The binder, an antibody Fv, covers a surface of two helices and their adjoining loops on a DUF2007 domain-containing protein from Cytophagales. All structures and binding outcomes described here are computed, not measured.

Target, possibly one domain of the protein: MGNWVTVFKEKDRMRAELLKNELENNNIETVILDKVDHNYPVLGIVEIKVLESQKTLAEQIINDFRIDD

Starting design: VH: QVQLVQSGAEVKKPGSSVKVSCKASGGTFSSNRFSWVRQAPGQGLEWMGWIFRTGGLTNYAQKFQGRVIITADESSNTAYMELNSLKSEDTAVYYCAKVGFLDYSGGRYKYINTFYIWGQGTMVTVSS VL: DIVLTQTPLSLPVSLGDQASISCRSSQSLVLPNGNNNLHWYLQKPGQSPKLLIYKASNRASGVPDRFSGSGSGTDFTLKISRVEAEDLGVYFCSQTAATTPSTFGAGTKLELK

Structure prediction before any mutation:
Amino acid sequence: MGNWVTVFKEKDRMRAELLKNELENNNIETVILDKVDHNYPVLGIVEIKVLESQKTLAEQIINDFRIDD
Amino acid sequence: QVQLVQSGAEVKKPGSSVKVSCKASGGTFSSNRFSWVRQAPGQGLEWMGWIFRTGGLTNYAQKFQGRVIITADESSNTAYMELNSLKSEDTAVYYCAKVGFLDYSGGRYKYINTFYIWGQGTMVTVSS
Amino acid sequence: DIVLTQTPLSLPVSLGDQASISCRSSQSLVLPNGNNNLHWYLQKPGQSPKLLIYKASNRASGVPDRFSGSGSGTDFTLKISRVEAEDLGVYFCSQTAATTPSTFGAGTKLELK
């Protein structure tokens, strides 16, 4: 068993789903925690979480994905 | 267009070491994972390990644990593979390859998470 | 490690023939998002491998549509609808993930009869 940790915070749910999909393409289970404030949606944050044992690897994959954009 | 250019062929004696370089050019040497794959004459492909250039995270195939060292020099856009305690069965062509490529098509990005760009290969011959 | 078994190891053909190459995995290659972590390469004599198909069925840029990939889970197939001279060489299946060692099939040599 392992703890789930946040590796990235994103405002845009669609972009968070794209990052999740790319982590999963690398066989990393990924969970999105949507902290959208229904009264004030523009203030909401979407968190991308992975198992702690895969944190460093996930961060490197996210960095590759974002920089090559 | 990133290109991978490897160092030249080498002839080595058993028990010695070899260090092969792989220089990325024609693009940025950023955050991409580099892998080393070898191919003995007339044989298939054998993955040796990878490195993330940023952060230096490495992973080695169990067969090569203790004999292989993969490093990267961010300032020169160069990755290195060092193989120690060479034996005749280490005679092979050694390839570097990049993993991870964002392909843009149909208005969408697709991440290609396999070996997309390969170096030209470096022949290493181990003989007495 | 994930073992990939290719059949046949040698495939003699005439130009214009249809060719079919199988790759079987020792474990399911289904990723958390439902994609299959299975890729196909062609290595022509004296050259580096070139990517043909990624994630079981997607053709890489510049690969002719006579190449197609199919399969899911543990069983995968590469088909060539009409073999041309430029298609001769050794075909490898591979699985590549950051979380596991990458592995390759032993190769299938596509050669003229």

Binder residues are marked HC (heavy chain) or LC (light chain) and numbered sequentially along each chain. Each candidate is built from and compared with the parent sequence, the best design up to that point.

## Candidate 1

HC Phe52Leu changes a CDR-H2 ring resting on target Leu57, Gln60 and Ile61, while LC Asn35Tyr changes a CDR-L1 amide hydrogen-bonded to target Asn25. The binder bearing both is predicted to bind far worse than the parent sequence. No reliable pose emerges; reduced hydrophobic coverage or crowding by tyrosine could be responsible.

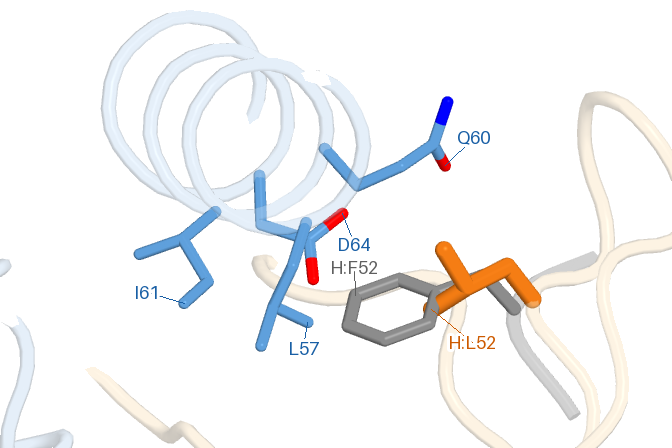
HC Phe52Leu is overlaid on the parent pose near target Leu57, Gln60 and Ile61, with the old side chain gray, the new one orange and target residues blue. These views use one predicted model apiece and draw its polar contacts as dashes; only those that persist from model to model count as bonds in the text.

## Candidate 2

HC Phe52Asp accompanies LC Pro32Ile, where proline contacts target Glu24, Asn27 and Glu29, and LC Ala98Val, where alanine meets target Leu57. In simulations, this variant is predicted to bind much less favorably. Its placement is uncertain, but a carboxylate plausibly suits the hydrophobic patch under HC Phe52 poorly.

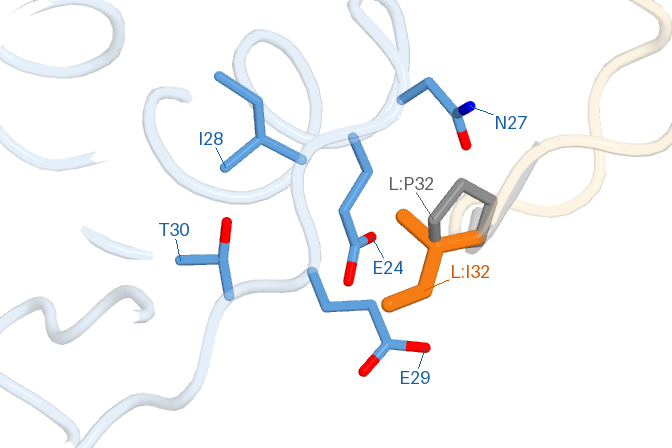
LC Pro32Ile is overlaid on the parent pose near target Glu24, Asn27 and Glu29.

## Candidate 3

HC Leu102Ile and LC Ala98Ile alter residues touching target Phe65 and Leu57, respectively. With both applied, predicted binding is reduced. The model finds no dependable arrangement; branching near the backbone may fit either site badly.

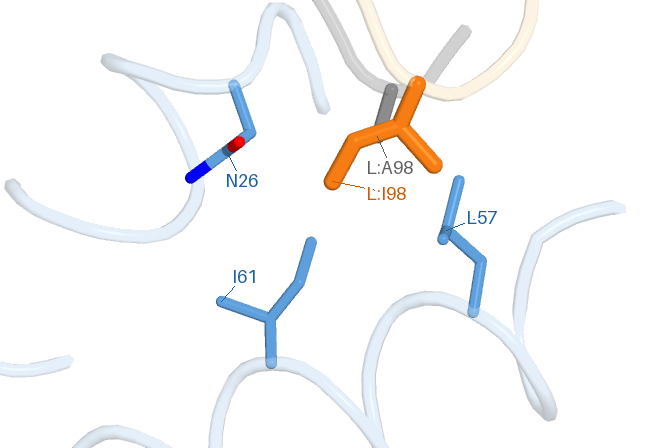
LC Ala98Ile is overlaid on the parent pose near target Asn26, Leu57 and Ile61.

## Candidate 4

LC Pro32Val and LC Asn35Gly replace the proline against target Glu24, Asn27 and Glu29 and the amide bonded to target Asn25. This binder is expected to hold the target far more weakly. Its pose is unresolved, perhaps because both replacements loosen CDR-L1 and glycine lacks a hydrogen-bonding side chain.

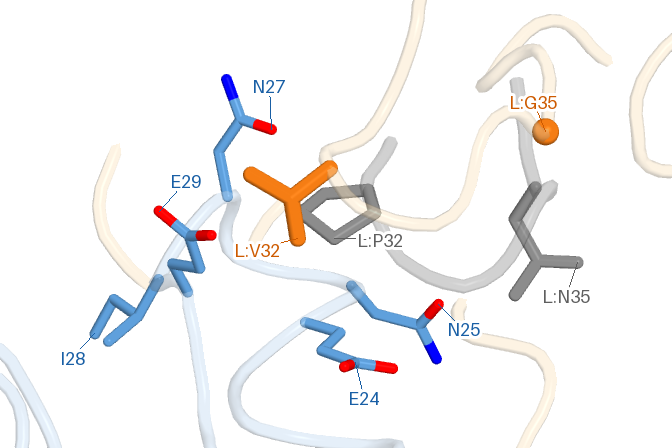
LC Pro32Val and LC Asn35Gly are shown near target Glu24, Asn25, Asn27 and Glu29.

## Candidate 5

HC Ser30Asn changes a residue grazing target Asp68, while HC Phe52Leu and LC Asn35Asp revisit the contacts with target Leu57 and Asn25. The variant is computed to bind less favorably, without a trustworthy pose. As in candidate 1, the ring and the amide disappear together, so their contributions cannot be separated.

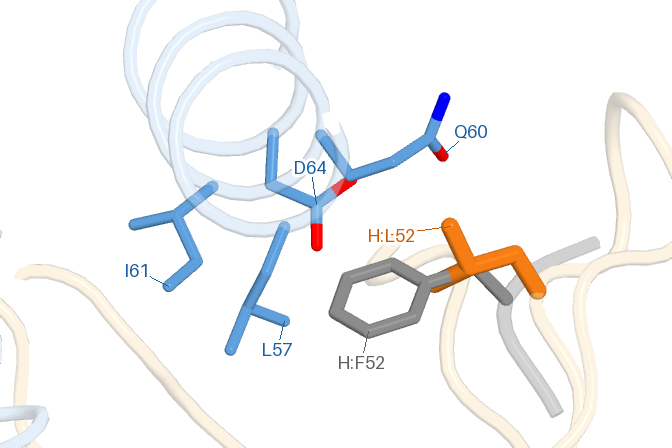
HC Phe52Leu is overlaid on the parent pose near target Leu57, Gln60 and Ile61.

## Candidate 6

HC Ser30Arg, at the fringe near target Asp68, is paired with HC Tyr111Lys, where the CDR-H3 tyrosine lies against target Glu22 and Phe65. Predicted binding is enhanced, and this becomes the parent sequence.

Lysine keeps both contacts, arginine only brushes target Ile67 and Asp68, and HC Asn113 gains a hydrogen bond to target Glu22. Added positive charge probably complements this acidic surface, although neither replacement is tested alone.

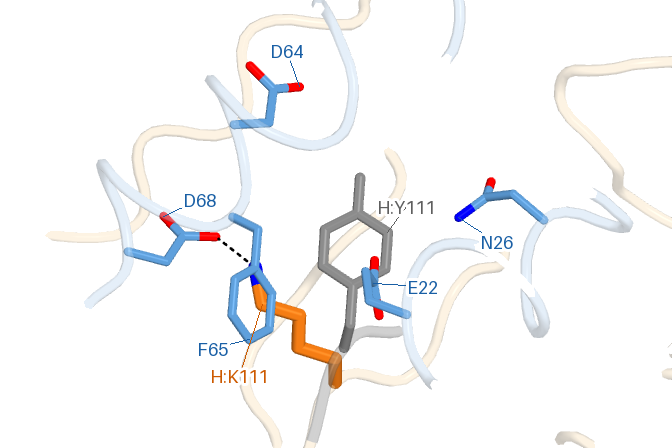
HC Tyr111Lys is shown near target Glu22, Asp64 and Phe65.

## Candidate 7

HC Arg108Ser changes a residue with no persistent target contact, and HC Asn113Tyr changes one hydrogen-bonded to target Glu22 and Asn25. The resulting binder is predicted to bind better, and both replacements are carried forward.

Tyrosine hydrogen-bonds to Glu22 and lies against both target residues, while serine makes no lasting contact. LC Thr99 gains a hydrogen bond to target Asn27, and LC Asn33 loses one to the backbone of target Asn21. A broad ring with a polar tip may suit this helix face, though the serine could also contribute.

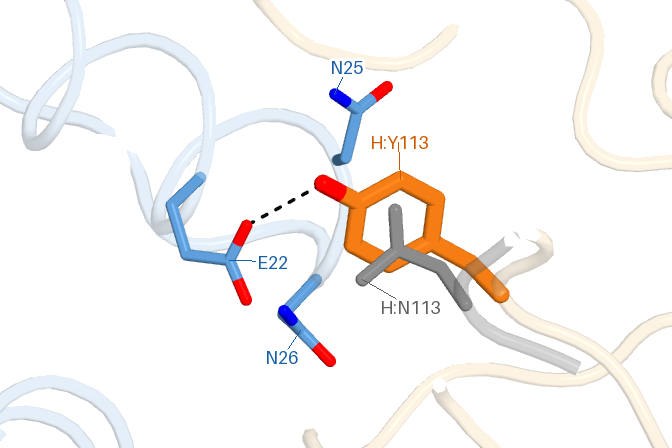
HC Asn113Tyr is shown near target Glu22, Asn25 and Asn26.

## Candidate 8

In CDR-L3, LC Thr96Ile alters a residue without stable target contact, and LC Ala98Pro alters the alanine against target Leu57. Modelled binding is sharply reduced. No credible pose is available to explain this, although the pair might reshape the loop.

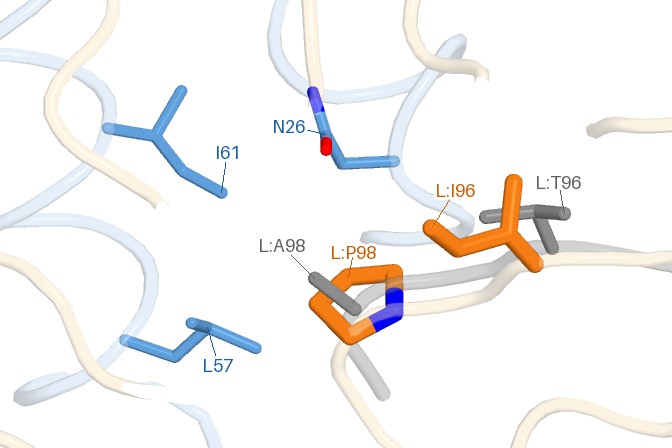
LC Ala98Pro and LC Thr96Ile are shown with target Asn26, Leu57 and Ile61.

## Candidate 9

HC Asn32Met replaces a CDR-H1 amide hydrogen-bonded to target Asp64, and HC Tyr113Trp enlarges the ring on target Glu22 and Asn25. In simulations, the variant is predicted to bind much less favorably.

Methionine makes no sustained contact. Tryptophan keeps the hydrogen bond to Glu22 but leaves Asn25, and HC Lys111 loses a salt bridge that it forms with Glu22 in the parent. These losses apparently outweigh new contacts with target Asp68, Asn21 and Asn26.

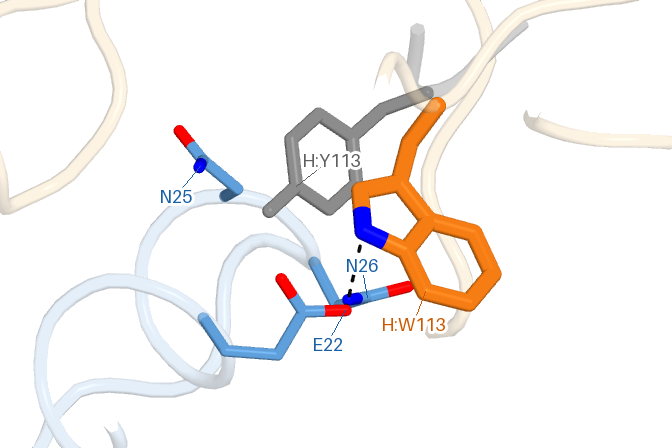
HC Tyr113Trp is shown near target Glu22, Asn25 and Asn26.

## Candidate 10

HC Arg33Lys, HC Phe52Val and HC Thr54Arg are combined. The original arginine skims target Asn26 and Asp64, the phenylalanine covers target Leu57, Gln60 and Asp64, and the threonine shares a backbone hydrogen bond with Gln60. Predicted binding falls steeply, with no settled pose. Valine may be too small to stand in for the ring, though the other replacements could matter too.

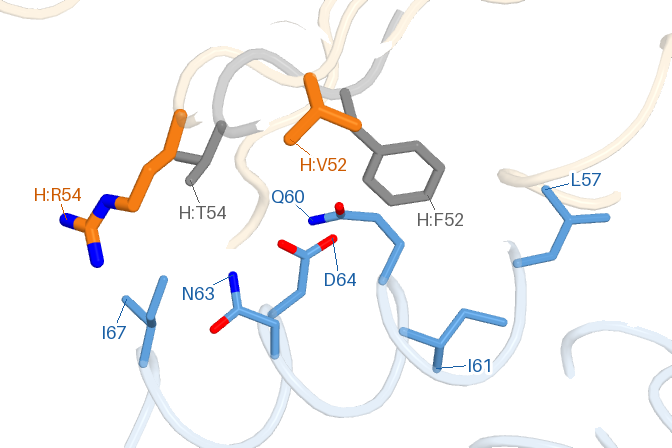
HC Phe52Val and HC Thr54Arg are shown near target Leu57, Gln60, Ile61 and Asp64.

## Candidate 11

HC Phe101Tyr and HC Tyr116His change CDR-H3 residues with no regular target contact. This binder is expected to bind about as well as the parent sequence, which is retained. Neither new side chain engages the target, consistent with the neutral result.

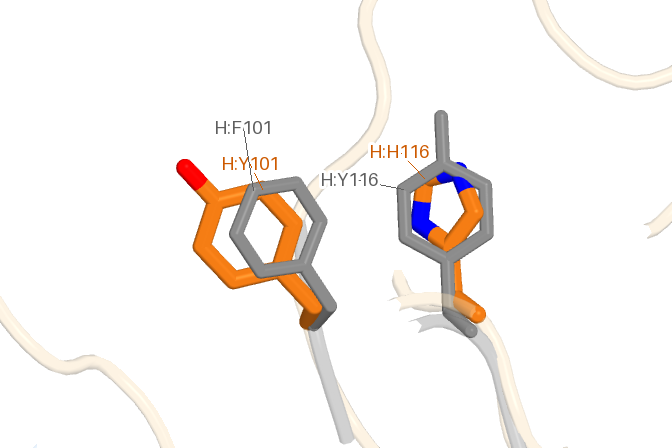
HC Phe101Tyr and HC Tyr116His are shown with no target residue close enough to draw.

## Candidate 12

HC Phe101Tyr and LC Asn37Asp, both at positions without lasting target contact, join LC Ala98Pro beside target Leu57. The variant is computed to bind more favorably and becomes the parent sequence.

Proline contacts target Asn26 as well as Leu57, while LC Thr99 loses contact with target Ile28. The tyrosine and aspartate still do not engage the target. Proline may fill this site better, but it also appears in candidate 8, so any benefit seems to depend on the accompanying replacements.

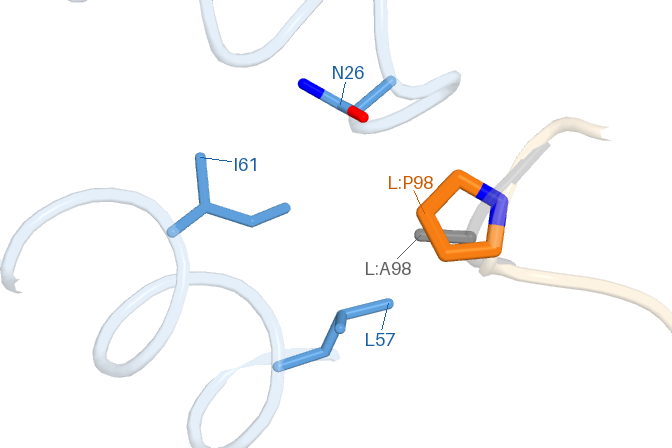
LC Ala98Pro is shown near target Asn26, Leu57 and Ile61.

## Candidate 13

HC Thr114Phe alters a residue with no consistent target contact, and LC Thr99Gly removes a side chain from a residue hydrogen-bonded to target Asn27. Computed binding is greatly reduced, and the pose is uncertain. A looser CDR-L3 or added bulk in CDR-H3 could account for this.

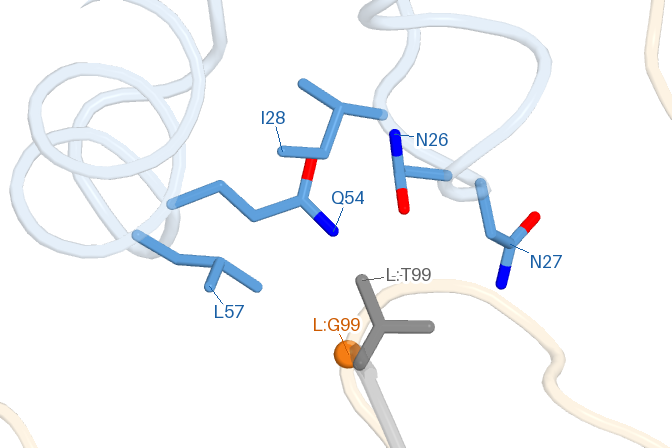
LC Thr99Gly is overlaid on the parent pose near target Asn27, Ile28 and Leu57.

## Candidate 14

HC Asn32His replaces the amide bonded to target Asp64, and LC Pro32Arg replaces the proline against target Glu24, Asn27 and Glu29. This binder is predicted to bind far worse.

Histidine touches Asp64 without the hydrogen bond, while arginine keeps all three contacts and adds a salt bridge to Glu29. The new charge pair apparently cannot offset the lost bond, the lost proline rigidity, or both.

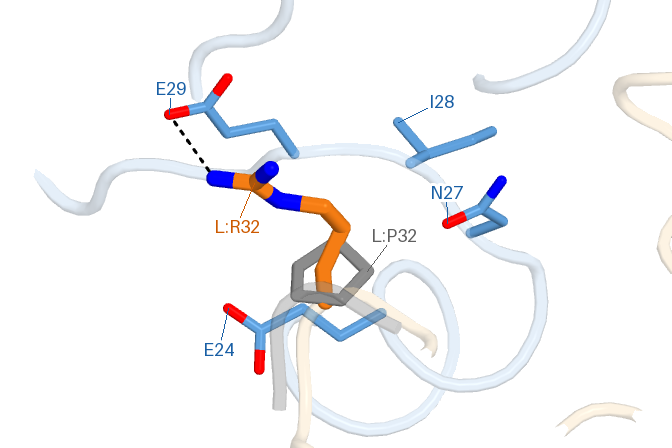
LC Pro32Arg is shown near target Glu24, Asn27 and Glu29.

## Candidate 15

HC Asn32Lys and LC Thr99Lys change the hydrogen-bond partners of target Asp64 and Asn27, and HC Gly55Leu changes a residue just reaching target Gln60. In simulations, the variant is expected to bind much less favorably and has no reliable pose. All three side chains grow, which suggests that added charge does not compensate for poor fit.

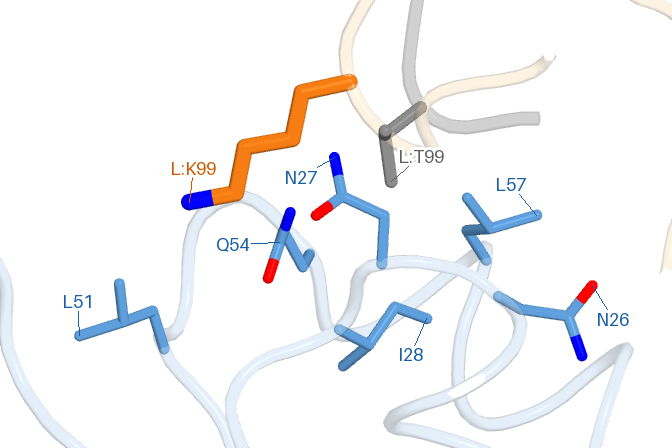
LC Thr99Lys is overlaid on the parent pose near target Asn27, Ile28 and Gln54.

## Candidate 16

LC Asn33Leu replaces an amide hydrogen-bonded to target Asn21 and Asn25, and LC Thr99Pro replaces the partner of target Asn27. Predicted binding drops markedly. The pose is unresolved, but neither new side chain can form hydrogen bonds, a likely handicap on this polar patch.

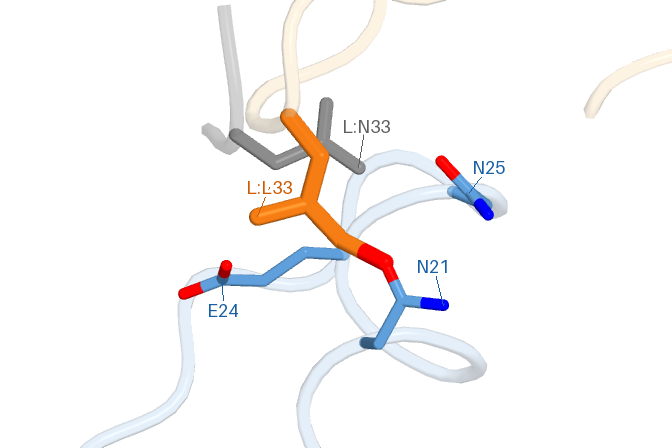
LC Asn33Leu is shown near target Asn21, Glu24 and Asn25.

## Candidate 17

HC Tyr113Phe removes the hydroxyl from the residue hydrogen-bonded to target Glu22, and LC Pro32Asn replaces the proline against target Glu24, Asn27 and Glu29. This binder is expected to bind far more weakly. No dependable pose results; the missing hydroxyl, a more flexible CDR-L1, or both may be the cause.

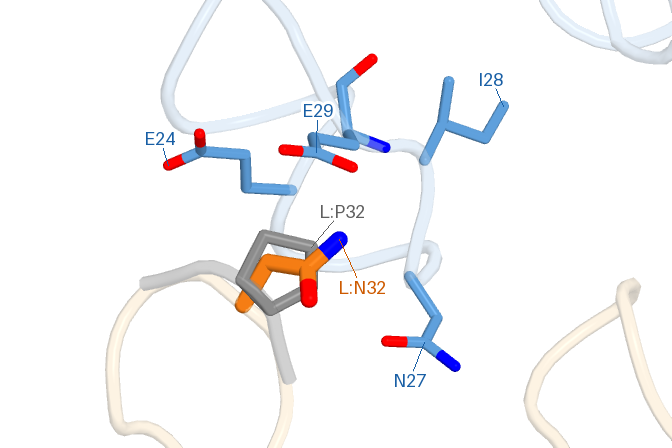
LC Pro32Asn is shown near target Glu24, Asn27 and Glu29.

## Final design and target preferences

Candidate 12 is the best design overall: VH: QVQLVQSGAEVKKPGSSVKVSCKASGGTFRSNRFSWVRQAPGQGLEWMGWIFRTGGLTNYAQKFQGRVIITADESSNTAYMELNSLKSEDTAVYYCAKVGYLDYSGGSYKKIYTFYIWGQGTMVTVSS VL: DIVLTQTPLSLPVSLGDQASISCRSSQSLVLPNGNNDLHWYLQKPGQSPKLLIYKASNRASGVPDRFSGSGSGTDFTLKISRVEAEDLGVYFCSQTAPTTPSTFGAGTKLELK

It carries HC Ser30Arg, Phe101Tyr, Arg108Ser, Tyr111Lys and Asn113Tyr, with LC Asn37Asp and Ala98Pro. It is predicted to bind far better than the starting design, with moderate confidence in the modelled interface.

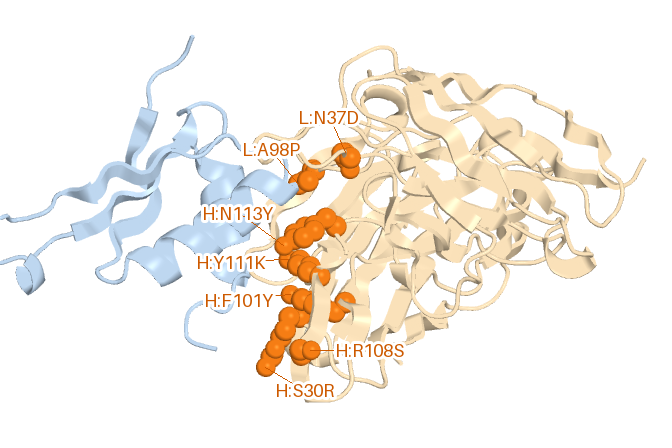
The final complex shows the target in pale blue, the binder in pale orange and side chains differing from the start as orange spheres.

The predictions favor hydrophobic cover over target Leu57 and Ile61, supplied by HC Trp50, Phe52 and Leu57 and, depending on context, LC Pro98. At target Glu22, they favor a positive charge at HC 111 and a hydrogen-bonding aromatic ring at HC 113. Elsewhere they favor compact polar side chains: HC Asn32 for target Asp64, LC Asn33 and Asn35 for the patch formed by target Asn21 and Asn25, and LC Thr99 for target Asn27. LC Leu31 and Pro32 cover the neighboring helix end and loop.

Because replacements are always tested in groups, these preferences are inferences. The predictions argue against shrinking HC Phe52, replacing LC Pro32, or trading the compact hydrogen-bonding residues for bulkier or nonpolar ones. Positive charge appears useful on this acidic target only when the existing fit and hydrogen bonds are preserved.